The starting design is an antibody Fv set against a largely helical surface of its target, a phage gp6-like head-tail connector protein from Hyphomicrobiales.

Target sequence: MTVTLEEDAITLRGVCGVEEVEDLVGYMERRPDLPVDLGAATTIHTALWQALMVFKPVVSGTPASPFAAGQVLPALHSYLDENRGEQT

Starting design: VH: QITLKESGPTLVKPTQTLTLTCSFSGFSANDKYVAVGWIRQPPGKALEWLALINLKVNKPHTTSLKTRLTISKDTSKNQVVLTMTNMDPVDTATYYCARTSFGSSVFRDTFDIWGQGTTVTVSS VL: ELVLTQPPSVSAAPGQKVTISCSGSSSNLEFFEVSWYQQLPGTAPKLLIYDNNKRPSGIPDRFSGSKSGTSATLGITGLQTGDEADYYCGTWDLVNIAYVFGGGTELTVL

Binder residues are labelled heavy or light and numbered sequentially along each chain; unlabelled residues belong to the target. Heavy F102 nestles among V21, Q50, A51, V54 and F55, while light CDR-L1 gathers around F67 and light E33 meets H45 and T46. All structures and effects on binding here are computed estimates, not measurements.

## Candidate 1: heavy K32L and N58Y

Heavy K32, in CDR-H1, forms a salt bridge with E29 and rests on F55; heavy N58, in CDR-H2, grazes Y79 and E82. The candidate ranks far lower, with no reliable pose. Losing the charge pair may matter, but neither swap is isolated.

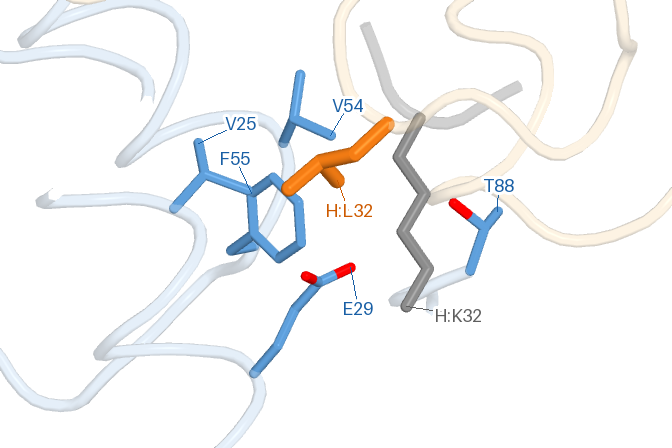
Heavy K32L overlaid on the earlier pose near V25, E29 and F55, with the old side chain gray, the new one orange and target residues blue. The close-ups each come from a single predicted structure, whose polar contacts are dashed; some don't hold up in repeat predictions, and the text doesn't count them.

## Candidate 2: heavy F102L

Heavy F102, in CDR-H3, occupies the mostly nonpolar patch around V21, A51 and V54. Leucine brings a large predicted loss. The binder cannot be placed with confidence, suggesting that a smaller hydrophobic group cannot replace the broad ring.

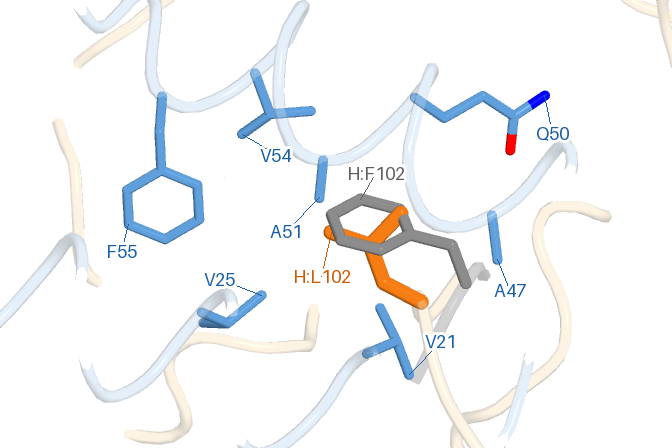
Heavy F102L among V21, Q50, A51, V54 and F55.

## Candidate 3: heavy F102Y and S104R

The same ring changes along with heavy S104, which hydrogen-bonds to E22. This pair is predicted to bind far worse. No dependable pose emerges; the added hydroxyl, the bulky arginine or both may disrupt the loop's fit.

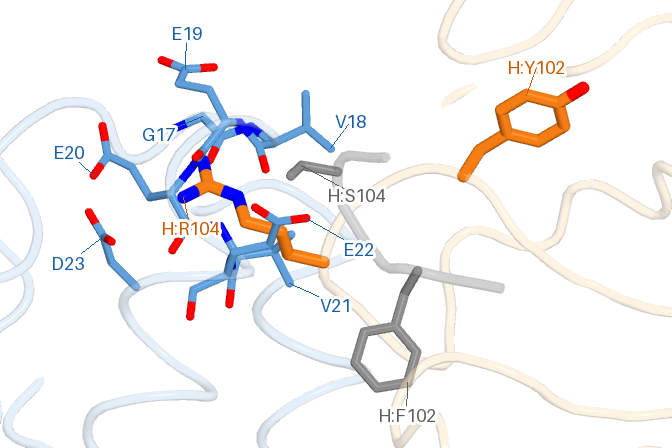
Heavy F102Y and S104R overlaid on the earlier pose near V18, V21 and E22.

## Candidate 4: light F31Y

Light F31, in CDR-L1, lies against F67. Tyrosine ranks higher and enters the baseline. It keeps that contact, while light F32 gains V72 and light W92 gains T46. The hydroxyl has no evident partner here, so the benefit may come from the light chain settling differently.

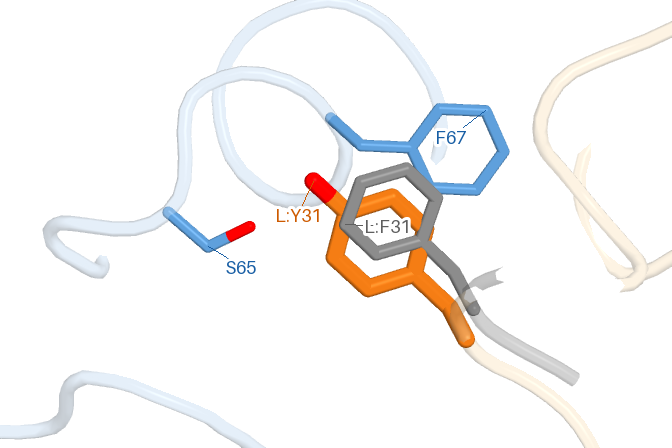
Light F31Y beside S65 and F67.

## Candidate 5: heavy N54F and P60I

In CDR-H2, heavy N54 only brushes V54, and heavy P60 has no lasting target contact. Together the swaps give a predicted gain, and both are carried forward.

Heavy F54 and V57 now pack against V54, and heavy I60 skims Q50 and Y79. Across the interface, light Y31 reaches T43 and hydrogen-bonds to the I44 backbone. Better nonpolar coverage may reseat the whole Fv, though this comparison cannot divide the credit.

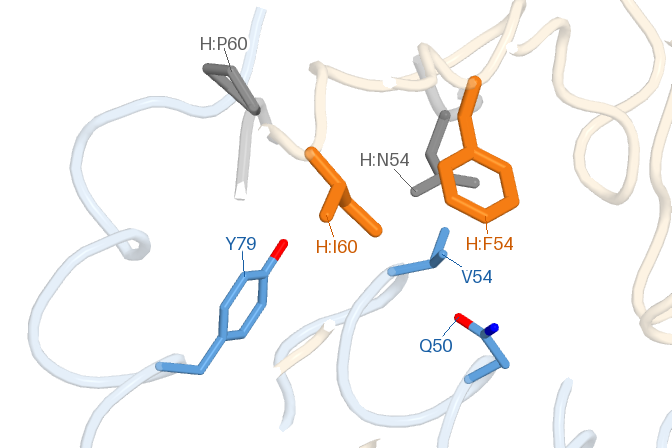
Heavy N54F and P60I near Q50, V54 and Y79.

## Candidate 6: heavy F54N and light Y31F

Both swaps restore starting residues. In the baseline, heavy F54 covers V54, while light Y31 touches T43, W49, F67 and A68 and bonds to the I44 backbone. The reversal is predicted to be severely damaging.

Heavy N54 still meets V54, but light F31 retains only F67. Heavy F102 and D109 also lose contacts around T46 and A47, although light I97 gains A75. Both chains appear to loosen their hold.

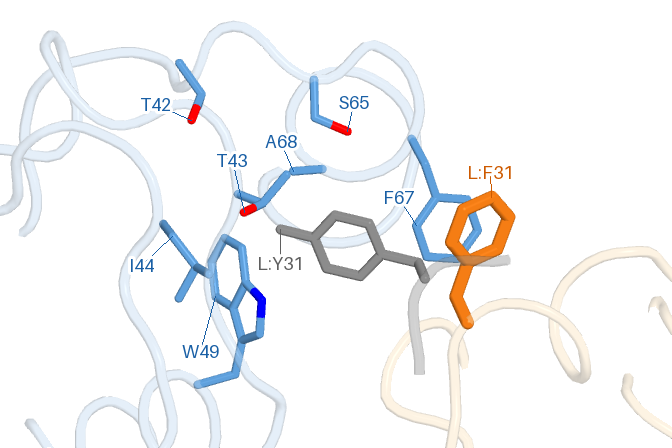
Light Y31F near T43, I44, W49, F67 and A68.

## Candidate 7: heavy Y33D and light S27R

Heavy Y33, in CDR-H1, leans on V21 and V25, and light S27 touches F67. The result ranks far lower and lacks a credible pose. Putting a carboxylate beside two valines is plausibly costly, but the arginine could also be responsible.

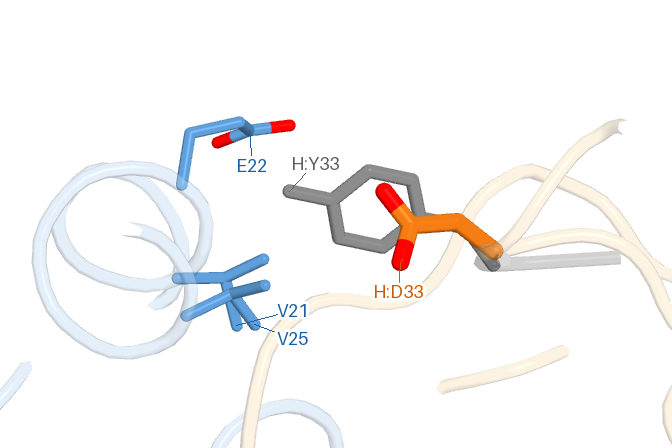
Heavy Y33D overlaid on the earlier pose beside V21, E22 and V25.

## Candidate 8: heavy R108L

Heavy R108, in CDR-H3, lies along V18, bonds to its backbone and forms a salt bridge with E22. Leucine is predicted to bind worse. It preserves the V18 packing but neither polar interaction, which likely explains the drop. Heavy F102 also loses A47, and light E33 its hydrogen bond to H45.

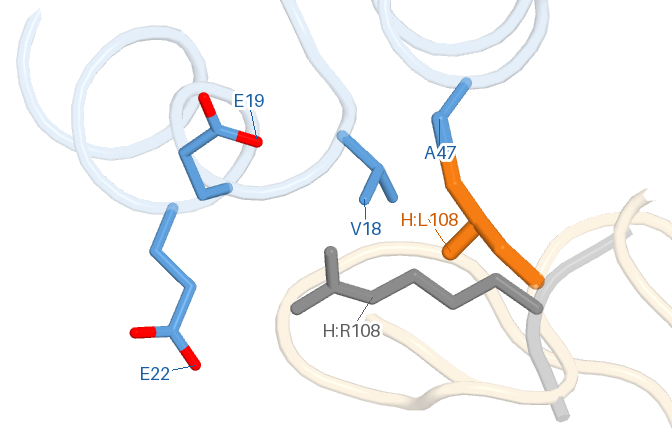
Heavy R108L near V18, E22 and A47.

## Candidate 9: light Y31F

This swap removes only the hydroxyl linking light Y31 to the I44 backbone. The outcome is a predicted loss. Phenylalanine keeps F67 but gives up T43, W49 and A68, so the bond probably positions the ring. The larger loss in candidate 6, from the same baseline, suggests that heavy F54 contributes too.

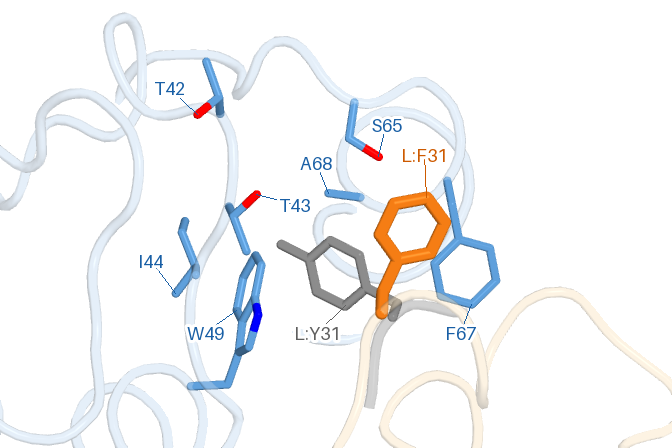
Light Y31F with T43, I44, W49 and F67.

## Candidate 10: heavy F102Y

Heavy F102 now contacts V21, A47, Q50, A51 and V54. With tyrosine, the design ranks lower. Only Q50 remains against the ring, and heavy D109 parts from A47. Taken with the leucine result, this suggests a site suited to an aromatic ring without a polar tip.

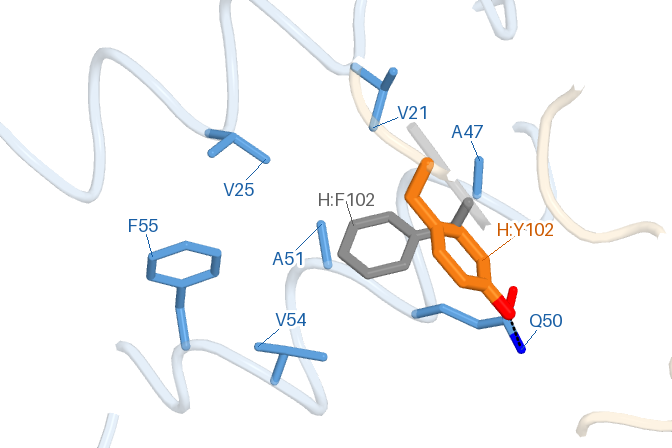
Heavy F102Y among V21, A47, Q50, A51 and V54.

## Candidate 11: light I97L

Light I97, in CDR-L3, rests on M53 and Y79. Leucine is predicted to be tolerated, ranking about level, and the baseline keeps isoleucine. Both contacts survive, as expected for a similar nonpolar side chain. Heavy K59 gains contacts with Q50, M53 and V54, without evident benefit.

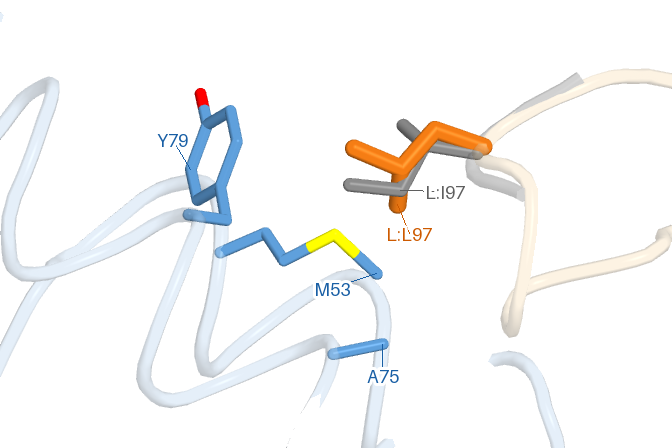
Light I97L beside M53, A75 and Y79.

## Candidate 12: light Y31A and E33D

Light Y31 bridges the I44 backbone and the F67 patch, while light E33 hydrogen-bonds to H45 and T46. Shortening both produces a large predicted loss. Alanine touches only F67, aspartate bonds only to H45, and light F32 loses V72. Reduced reach at either position could be the cause.

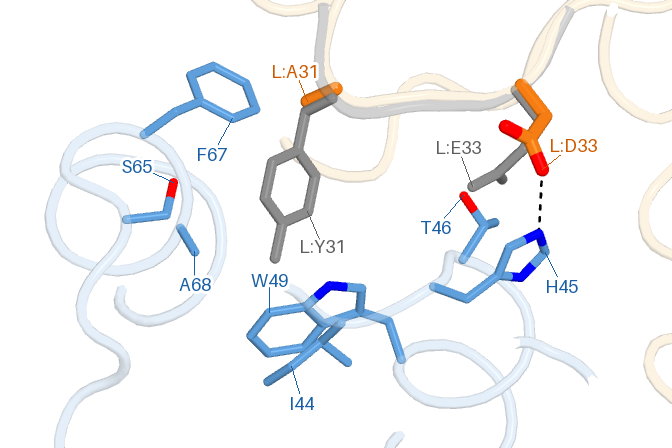
Light Y31A and E33D near I44, H45, T46 and F67.

## Candidate 13: heavy K56S and N58Y

Neither CDR-H2 residue has a persistent target contact in this baseline. The candidate is predicted to bind far worse. The replacements make no steady contact either, yet light S27 loses F67, and light Y31 loses T43 and its I44 bond. Local contacts do not explain this distant effect.

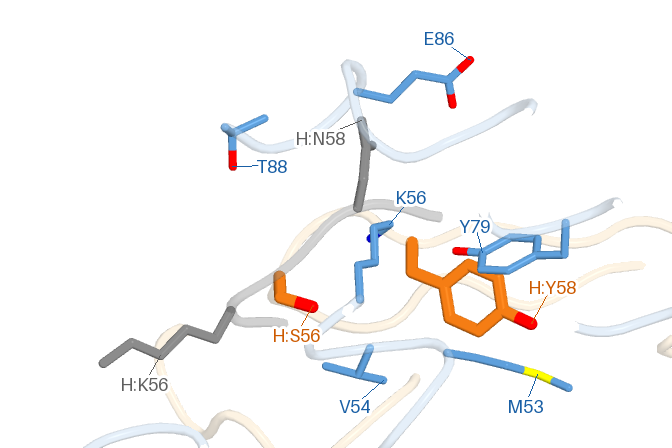
Heavy K56S and N58Y near M53, V54, Y79 and E86.

## Candidate 14: heavy V57G

Heavy V57, in CDR-H2, sits against V54. Glycine is predicted to be advantageous and joins the baseline.

It makes no stable contact itself, but heavy K56 now lies on V54 and F55, and heavy N58 bonds to the M53 backbone. Glycine's backbone freedom may let these neighbours approach. That apparently outweighs losing the heavy D109 bond to A47, the light S27 contact with F67 and the light F32 contact with V72.

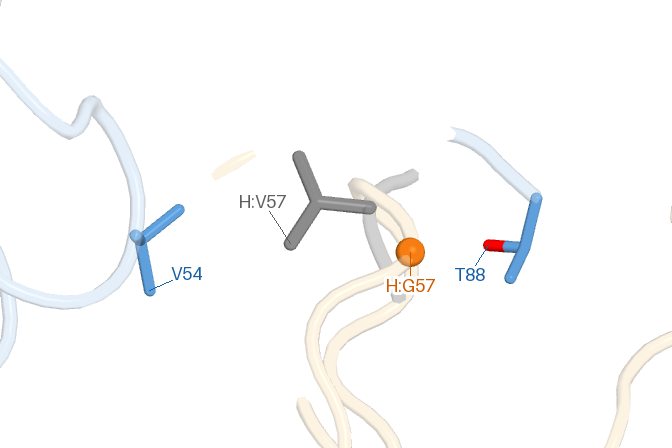
Heavy V57G near V54 and T88.

## Candidate 15: light E33Y

Light E33 touches H45 and hydrogen-bonds to both it and T46. Tyrosine ranks lower. The ring still meets H45 but makes neither bond, the likely cost. Elsewhere, heavy N58 bonds to Y79 and light L94 reaches V72, while heavy I60 leaves Y79.

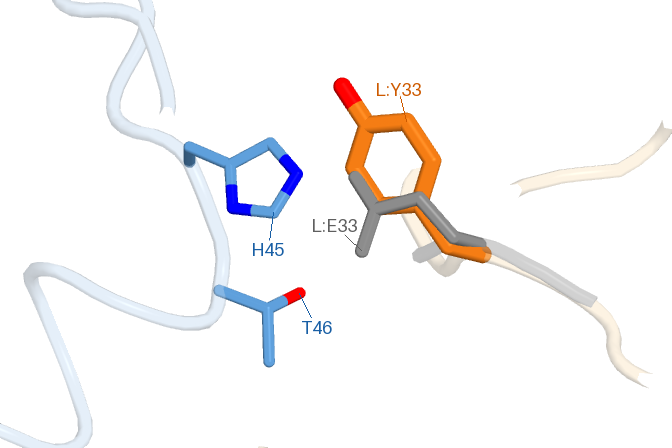
Light E33Y beside H45 and T46.

## Candidate 16: heavy G103R

Heavy G103, in CDR-H3, scarcely reaches E22. Arginine leaves predicted binding about unchanged and is not adopted. It only grazes V21 and E22, while heavy S104 gains V18. No salt bridge appears, perhaps explaining why the added charge brings no benefit.

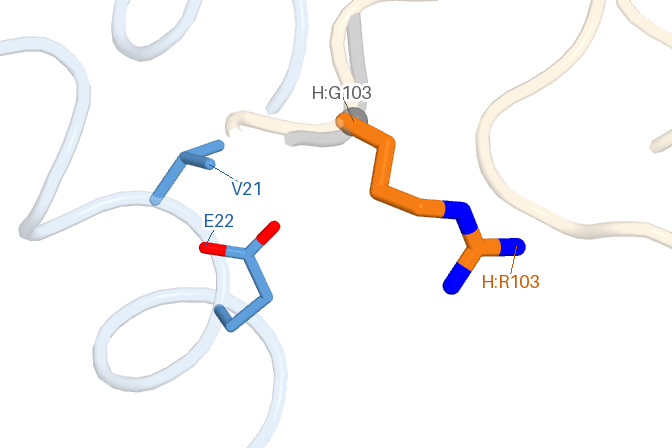
Heavy G103R near V21 and E22.

## The resulting design

Candidate 14 is the best overall, carrying heavy N54F, P60I and V57G with light F31Y. It ranks far higher than the start, and its interface is predicted with confidence.

Final design: VH: QITLKESGPTLVKPTQTLTLTCSFSGFSANDKYVAVGWIRQPPGKALEWLALIFLKGNKIHTTSLKTRLTISKDTSKNQVVLTMTNMDPVDTATYYCARTSFGSSVFRDTFDIWGQGTTVTVSS VL: ELVLTQPPSVSAAPGQKVTISCSGSSSNLEYFEVSWYQQLPGTAPKLLIYDNNKRPSGIPDRFSGSKSGTSATLGITGLQTGDEADYYCGTWDLVNIAYVFGGGTELTVL

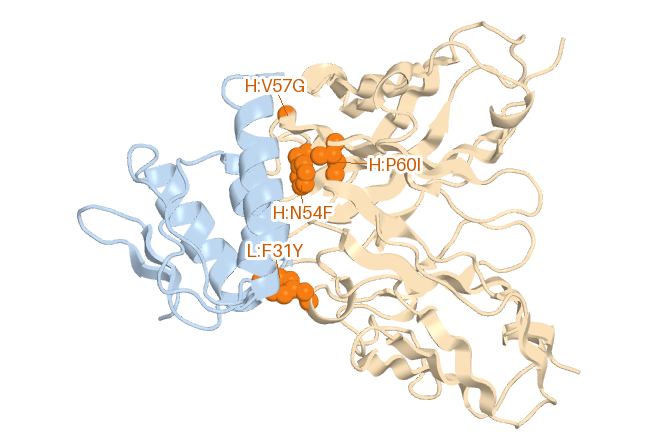
The final complex, with the target pale blue, the binder pale orange and side chains that differ from the start as orange spheres.

## What this target wants

The predictions favor two aromatic anchors: phenylalanine at heavy 102 for the patch around V21, A51 and V54, and tyrosine at light 31 to cover F67 while bonding to the I44 backbone. Polar support comes from glutamate at light 33, reaching H45 and T46, and arginine at heavy 108 beside V18.

Near V54, they favor phenylalanine at heavy 54, introduced alongside isoleucine at heavy 60, and glycine at heavy 57. Light 97 accepts isoleucine or leucine, and heavy 103 tolerates arginine.

They discourage leucine or tyrosine at heavy 102, removing the light 31 hydroxyl, tyrosine at light 33 and leucine at heavy 108. Heavy K32, Y33, K56, N58 and S104 and light S27 are prudent to keep, though their predicted losses come only from paired swaps.